Antibody side-chain swaps against the molybdopterin synthase sulfur carrier subunit

The target is the molybdopterin synthase sulfur carrier subunit from Alphaproteobacteria: MITCVYFAWVREGIGCESETIAPPADCTSLADIIHWLKGQSPGHHRVLADPSALRFAINLDHATLESPIREGDELAIFPPITGG

The starting antibody Fv, numbered sequentially along each chain, is: VH: EVQLQESGPSLVKPSQTLSLTCSVTGDTSKYDEWSWIRKFPGNKLEYMGYIILPGIPGYHPSLKSRISITRDTSKNQHYLQLSSVTTEDTATYYCANLDNDYWGEGTLVTVSA VL: DIVLTQSPATLSVTPGDSVSLSCRASQSVSDFLHWYQQKSHESPRLLIKYASTRMSGIPSRFSGSGSGTDFTLSINSVETEDFGMYFCQQALEMLRTFGGGTKLEIK

Backbone model:
Amino acid sequence: MITCVYFAWVREGIGCESETIAPPADCTSLADIIHWLKGQSPGHHRVLADPSALRFAINLDHATLESPIREGDELAIFPPITGG
Amino acid sequence: EVQLQESGPSLVKPSQTLSLTCSVTGDTSKYDEWSWIRKFPGNKLEYMGYIILPGIPGYHPSLKSRISITRDTSKNQHYLQLSSVTTEDTATYYCANLDNDYWGEGTLVTVSA
Amino acid sequence: DIVLTQSPATLSVTPGDSVSLSCRASQSVSDFLHWYQQKSHESPRLLIKYASTRMSGIPSRFSGSGSGTDFTLSINSVETEDFGMYFCQQALEMLRTFGGGTKLEIK
């Protein structure tokens, strides 16, 4: 189980503030999770279509698409901070 | 529903650190976003920064060397610290949850010798 | 950083007039542009989200339009309760910015 938390226009586009997900056991990187999340709804697909336009944190630490993600982790997804 | 209330000193001397507390009632979620905004004399608004989750802040570049935003989820409070203040930091300071349009009443802080 | 330029700085009108307030962004913000009202001695209030979505409880005389860099807030038939400050805000980035504001005042 992984807890996802969404902010700003990411939250509004996906349609919830947070959700607990149970991705396949072979999803071991953030990239795997994002790819799997894109299939969960039209909102997920639209918001997560270009992950380079997003920022991520795992357990409060900055993360990249290559970062490992494990059972019990908390994933935050949010817009770019500054500079566009 | 949520109520926000700013608290702290109304007068601060130049070069000191301005410290404000935002107290939140009714909200038990620790995954919210909380922002600090200030209004200068002359009716200009400046977004100062945010905190998401208990430990992920973000700061406006113009303030980045002087600002700290922190949160204590057990008390439902978040805090603003602004170091090395000058008279140009005189403003009404608001805490807010912008996405849900919740604002505190604001607190005027005057920086004066 | 994204700069928002609001014009005019002041609008003097008689109740019943219709007005348009302008907000121009220094770079595209898509439709991530919000409008706030702030009356004297009050906290800001969100009027319009995402360029054109009116918030619940906001009178239908308020409307927003635009995308990219050019945005307009329109008030049809201004009422006495509408006088005050109006701010645009970009919400494309986590670090929002506000425009300099337009003061709507009685003529």

All structures and binding outcomes here are computed predictions, with nothing measured at the bench.

1. Light-chain p.Glu93Asp and p.Leu95Tyr change CDR-L3, which lies along the target's tail. Glu93 rests on target Thr82 and hydrogen-bonds to the Gly83 and Gly84 backbone; Leu95 contacts target Ile81 and Thr82 and shares a backbone hydrogen bond with Ile81. Computed binding goes down sharply from the starting design, leaving no reliable pose. Aspartate may fall short of the tail, or tyrosine may crowd it.

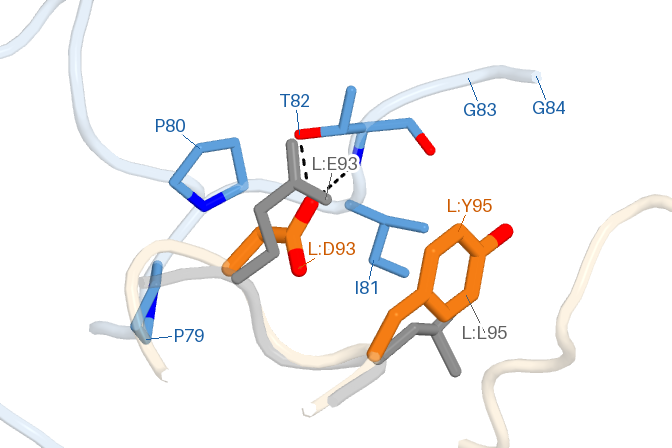
Light-chain p.Glu93Asp and p.Leu95Tyr beside target Pro79 to Gly84, with old side chains gray, new ones orange and target residues blue. Each close-up shows one of several predicted models, with close polar atoms joined by dashes; the discussion ignores those that don't recur across predictions.

2. In CDR-H2 come heavy-chain p.Tyr50Trp and p.Ile52Leu. Tyr50 only grazes target Ile81, while Ile52 sits against target Phe7 and Phe78. The predicted effect is positive, and this becomes the running best. Leu52 keeps both phenylalanines, and Trp50 now packs on Ile81, plausibly through its broader ring. Heavy-chain Ser29 and Tyr31 gain contacts with target Arg11, Glu17 and Ser18, while heavy-chain Asp99 eases away from target Arg11 and Glu12, and light-chain Leu95 stops packing on Ile81.

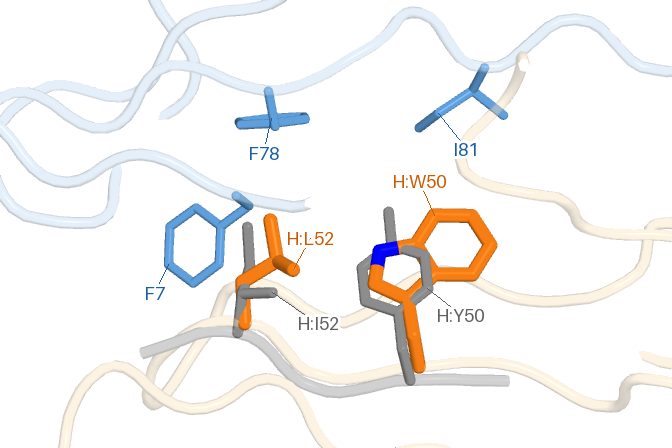
Heavy-chain p.Tyr50Trp and p.Ile52Leu with target Phe7, Phe78 and Ile81.

3. Next are heavy-chain p.Tyr31His and p.Pro54Val. Tyr31, in CDR-H1, lies across target Val5, Glu17 and Ser18, with a backbone hydrogen bond to Arg11; Pro54, in CDR-H2, brushes target Leu60. The pair is predicted to weaken binding greatly. His31 retains Val5 and the hydrogen bond but loses Glu17 and Ser18, while Val54 gains packing on target Phe7 and Leu60. That gain may not repay a smaller ring and the loss of proline's rigidity.

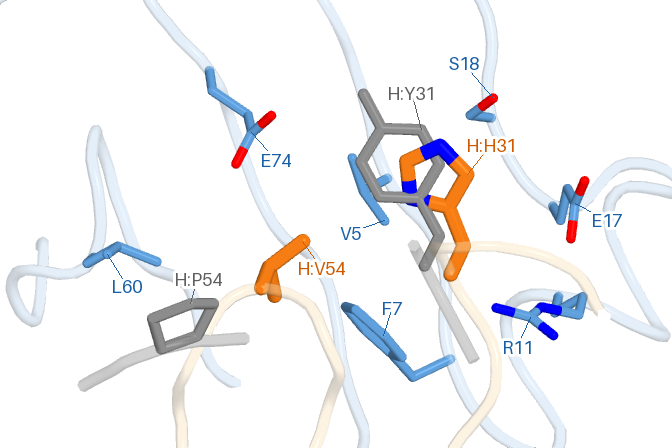
Heavy-chain p.Tyr31His and p.Pro54Val among target Val5, Phe7, Arg11, Glu17, Ser18 and Leu60.

4. Heavy-chain p.Glu33Asn and p.Asp99Arg replace acids in CDR-H1 and CDR-H3. Glu33 skims target Phe7 and Ala8, and Asp99 skims Ala8 and Arg11. The result is computed to be highly unfavorable, and the model settles on no convincing complex. Removing negative charge and adding an arginine near target Arg11 could create repulsion.

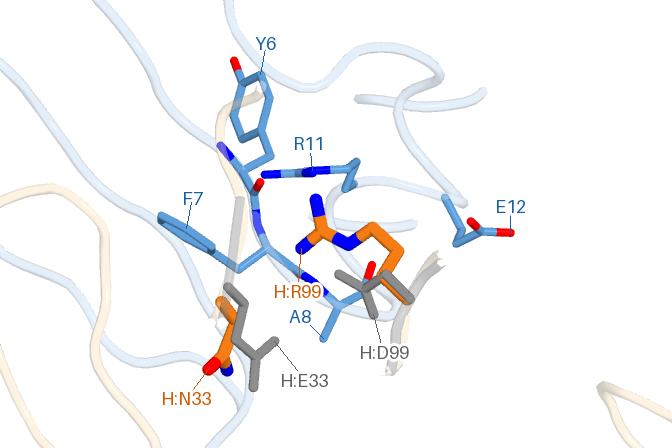
Heavy-chain p.Glu33Asn and p.Asp99Arg, overlaid on the earlier pose, near target Phe7, Ala8 and Arg11.

5. Heavy-chain p.Ser29Pro alters the CDR-H1 serine that hydrogen-bonds to target Glu17, and heavy-chain p.Pro54Lys alters the proline at the edge of target Leu60. By the model, this variant is far less likely to bind, and its placement is uncertain. Proline cannot donate a hydrogen bond, and lysine brings charge beside a hydrophobic residue; either could matter.

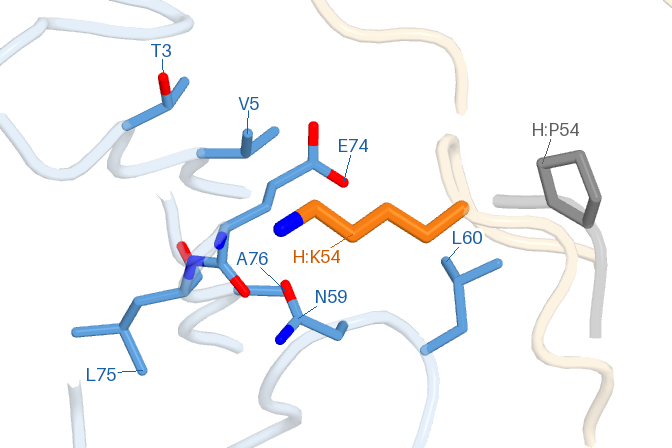
Heavy-chain p.Pro54Lys, overlaid on the earlier pose, near target Val5, Leu60 and Glu74.

6. This trial combines heavy-chain p.Pro54Ala and p.Gly55Pro, at CDR-H2 neighbors that both touch target Leu60 only lightly. Computed binding goes down steeply, with no dependable pose. With so little direct contact at stake, I suspect loop shape: glycine allows backbone angles that proline forbids.

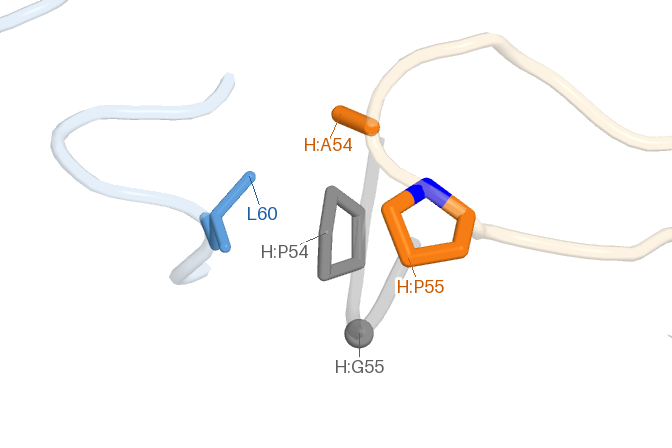
Heavy-chain p.Pro54Ala and p.Gly55Pro next to target Leu60.

7. Heavy-chain p.Ser29Glu and p.Tyr31Phe change the serine bonded to target Glu17 and the tyrosine covering target Val5, Glu17 and Ser18. The predicted effect is strongly negative, and the docking becomes unreliable. Glu29 would set an acid against Glu17, and Phe31 lacks a hydroxyl for this partly polar surface, but their effects cannot be separated.

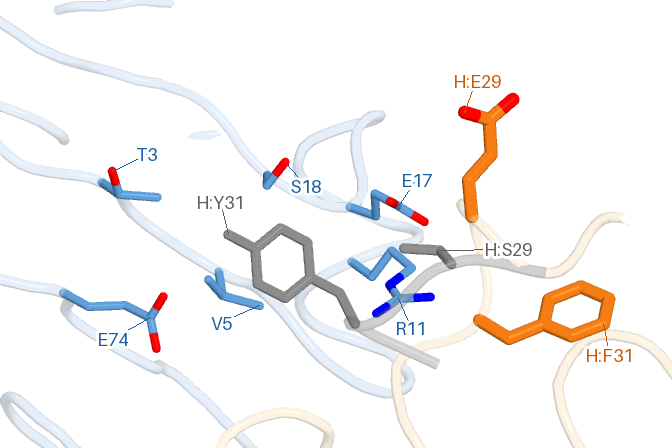
Heavy-chain p.Ser29Glu and p.Tyr31Phe, overlaid on the earlier pose, with target Val5, Arg11, Glu17 and Ser18.

8. Heavy-chain p.Ile56Tyr comes with light-chain p.Phe32Pro. Ile56, in CDR-H2, leans on target Leu60, and Phe32, in CDR-L1, leans on target Trp9. Together they are predicted to weaken binding severely, and no clear pose emerges. Tyrosine may be too bulky beside Leu60, while proline offers little reach toward Trp9 and could distort its loop.

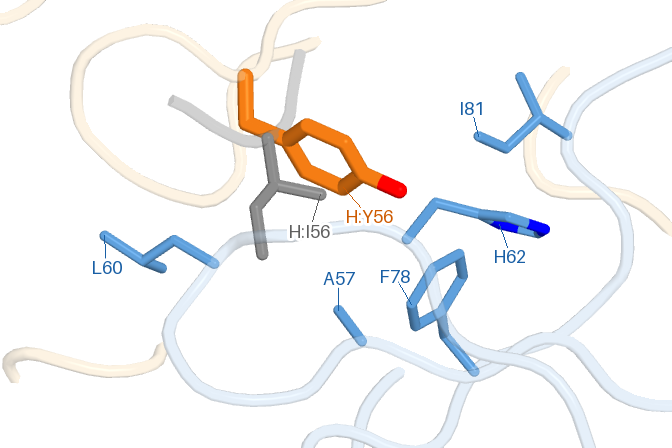
Heavy-chain p.Ile56Tyr near target Ala57, Leu60, His62 and Phe78.

9. The swaps here are heavy-chain p.Ser29Asn, at the hydrogen bond to target Glu17, and light-chain p.Tyr50Phe, at a CDR-L2 ring resting on target Glu12. They are computed to be very unfavorable, giving no trustworthy complex. Each removes a hydroxyl near a target acid, which may matter, although the contacts do not readily explain so large a loss.

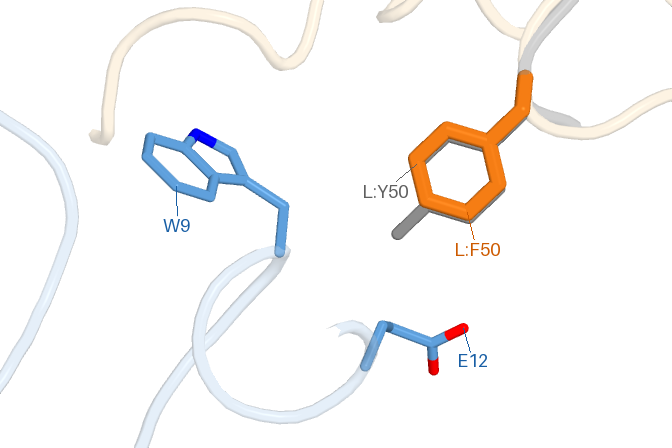
Light-chain p.Tyr50Phe, overlaid on the earlier pose, beside target Trp9 and Glu12.

10. Heavy-chain p.Leu52Ile alone restores the starting residue where Leu52 meets target Phe7 and Phe78. Computed binding is essentially unchanged, so the running best keeps leucine. Ile52 contacts both rings, though light-chain Met94 loses its packing on target Ile81. Either isomer seems to suit this patch, which points to heavy-chain Trp50 as the source of the gain in trial 2.

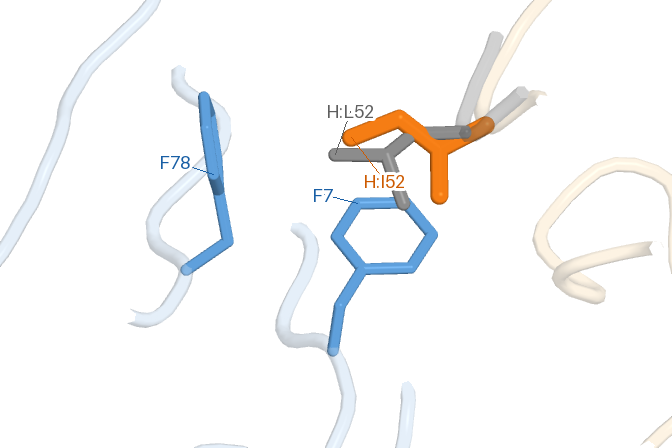
Heavy-chain p.Leu52Ile against target Phe7 and Phe78.

11. Heavy-chain p.Tyr31Asn, also alone, replaces the ring that spans target Val5, Glu17 and Ser18 at a position whose backbone bonds to Arg11. The model finds this variant less likely to bind. Asn31 holds only Val5, and the hydrogen bond disappears too. As with histidine earlier, a smaller side chain seems unable to cover this surface.

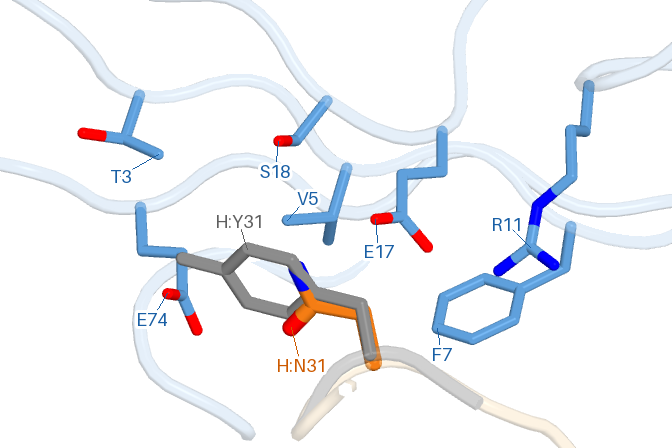
Heavy-chain p.Tyr31Asn with target Val5, Arg11, Glu17 and Ser18.

12. Light-chain p.Met94Phe and p.Arg96Lys both fall in CDR-L3. Met94 nestles among target Phe78, Pro79 and Ile81 and forms a backbone-to-backbone hydrogen bond with Pro80; Arg96 just reaches target Ala8. Computed binding goes down a long way, and the pose is left unresolved. A rigid ring may not fit where flexible methionine does, though the lysine could contribute.

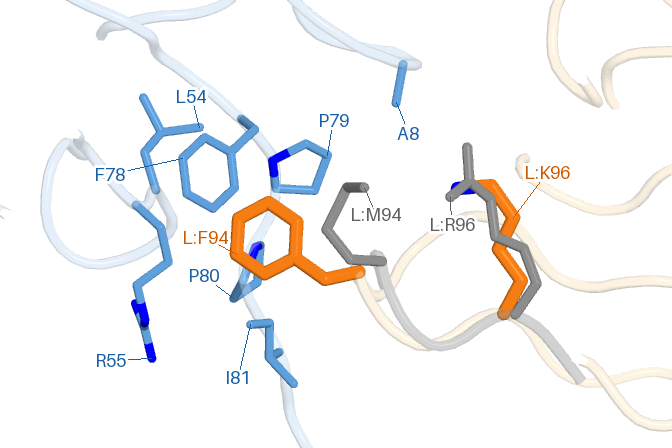
Light-chain p.Met94Phe and p.Arg96Lys, overlaid on the earlier pose, with target Ala8 and Phe78 to Ile81.

13. Light-chain p.Met94Phe is now paired with light-chain p.Tyr50Lys, changing the methionine beside target Phe78 to Ile81 and the tyrosine on target Glu12. The predicted effect is heavily negative, again without a credible pose. Lysine could in principle pair with Glu12, but it gives up the ring's flat surface. Phe94 is common to both losses, making it suspect, although it is never tested alone.

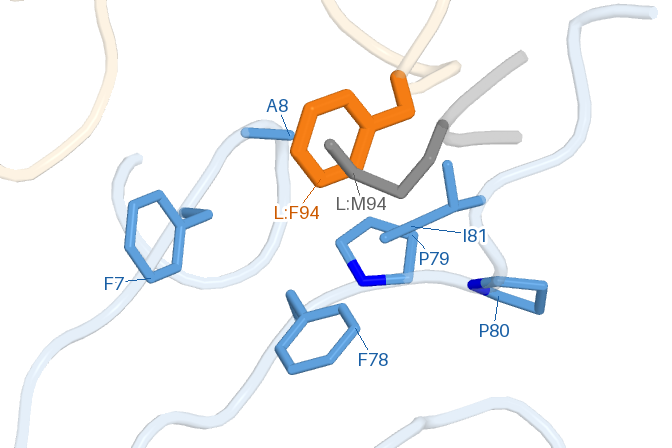
Light-chain p.Met94Phe among target Phe78, Pro79, Pro80 and Ile81.

14. Heavy-chain p.Thr28Val accompanies light-chain p.Phe32Lys. Thr28, in CDR-H1, has no lasting contact with the target, whereas Phe32 lies against target Trp9. The pair is predicted to strengthen binding, and both swaps enter the running best. Val28 stays clear of the target, and Lys32 still packs on Trp9. Lysine can lay its aliphatic stem along an indole and perhaps add a cation–π interaction, but an indirect effect of Val28 is also possible.

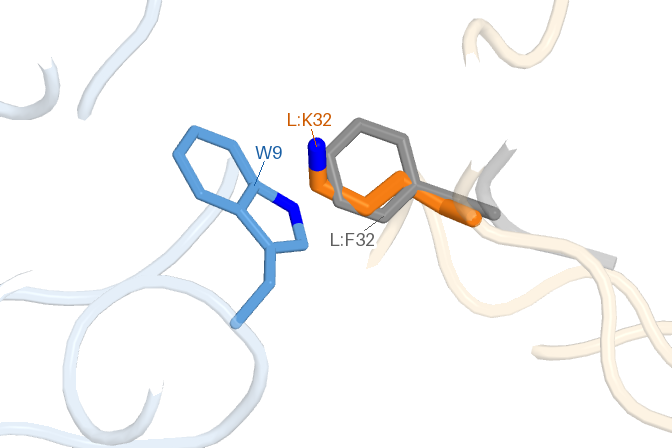
Light-chain p.Phe32Lys beside target Trp9.

15. Heavy-chain p.Leu52Ile is tried on this new background, with Leu52 still against target Phe7 and Phe78. Computed binding goes up, and Ile52 joins the running best. It touches the same rings, while heavy-chain Tyr31 gains contact with target Glu74. Since this swap was neutral in trial 10, its benefit appears to depend on context, perhaps through a subtle shift in how the heavy chain sits.

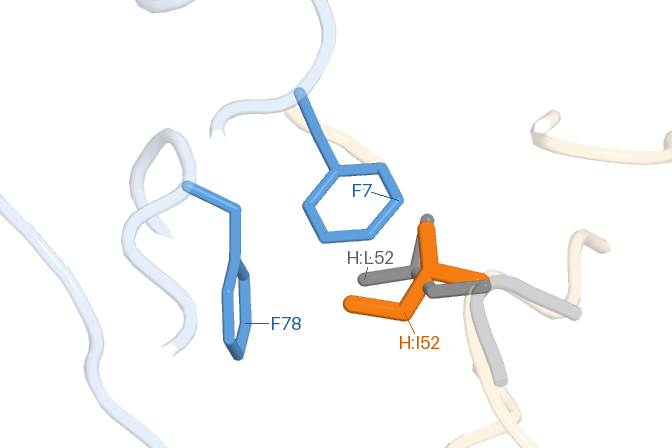
Heavy-chain p.Leu52Ile with target Phe7 and Phe78.

16. Light-chain p.Tyr50Gln and p.Leu95Thr replace a tyrosine that now contacts target Trp9 as well as Glu12, and a leucine resting on target Thr82. The combination is computed to be markedly unfavorable. Gln50 merely grazes Glu12, and Thr95 only brushes target Ile81 and Thr82. Both smaller, polar side chains give up packing, which probably accounts for the drop.

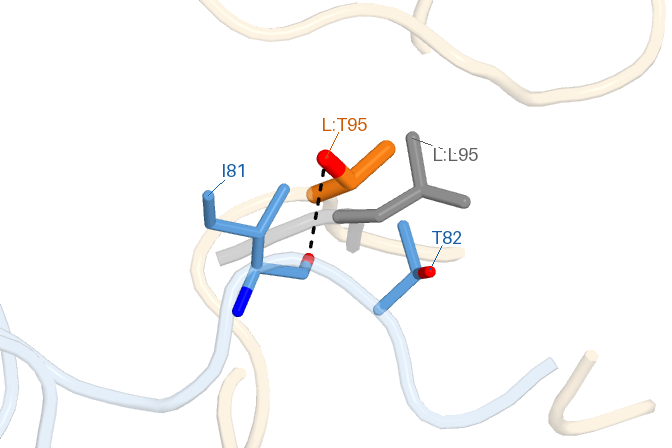
Light-chain p.Leu95Thr near target Ile81 and Thr82.

17. Heavy-chain p.Ile56Ser changes the isoleucine lying against target Leu60. By itself, it is predicted to weaken binding substantially. Ser56 makes no steady contact, and the damage spreads: heavy-chain Ile52 loses target Phe78, and heavy-chain Leu53 loses target Phe7. Ile56 therefore seems to brace the whole hydrophobic face of CDR-H2.

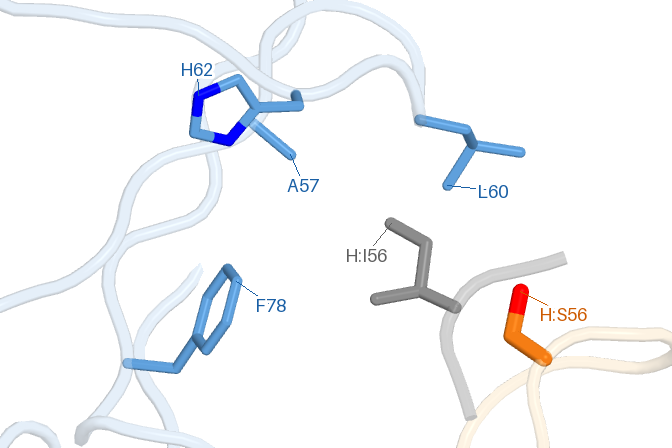
Heavy-chain p.Ile56Ser with target Ala57, Leu60, His62 and Phe78.

The overall best comes from trial 15 and carries heavy-chain p.Thr28Val and p.Tyr50Trp with light-chain p.Phe32Lys, heavy-chain position 52 having returned to isoleucine. Its predicted binding is far better than the start's, and the model is confident in its interface.

The final sequence is: VH: EVQLQESGPSLVKPSQTLSLTCSVTGDVSKYDEWSWIRKFPGNKLEYMGWIILPGIPGYHPSLKSRISITRDTSKNQHYLQLSSVTTEDTATYYCANLDNDYWGEGTLVTVSA VL: DIVLTQSPATLSVTPGDSVSLSCRASQSVSDKLHWYQQKSHESPRLLIKYASTRMSGIPSRFSGSGSGTDFTLSINSVETEDFGMYFCQQALEMLRTFGGGTKLEIK

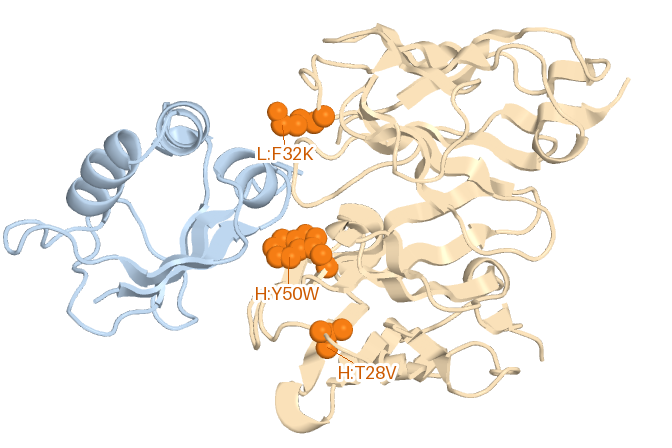
The whole final complex, with the target pale blue, the binder pale orange and side chains that differ from the start as orange spheres.

The predictions favor a hydrophobic CDR-H2 against target Phe7, Leu60, Phe78 and Ile81: heavy-chain tryptophan at 50, isoleucine or leucine at 52, leucine at 53 and isoleucine at 56. On the more polar surface they favor heavy-chain Tyr31, reaching target Val5, Ser18 and Glu74 and bonding through its backbone to Arg11. Heavy-chain Ser29 hydrogen-bonds to target Glu17, and heavy-chain Asp32 forms a salt bridge with Arg11, despite lying near the like charge of Glu17.

For the light chain, the model favors Lys32 and Tyr50 around target Trp9 and Glu12, with the Leu92 backbone bonded to Trp9. Flexible Met94, with Glu93 and Leu95, follows the target's tail from Phe78 to Thr82.

The clearest things to avoid are small polar residues at heavy-chain 31 and 56, each computed to be unfavorable alone. Paired swaps give less certain warnings against disturbing heavy-chain Ser29 or the Pro54–Gly55 turn, putting positive charge near target Arg11, replacing light-chain Tyr50, and introducing aromatic rings at light-chain 94 or 95.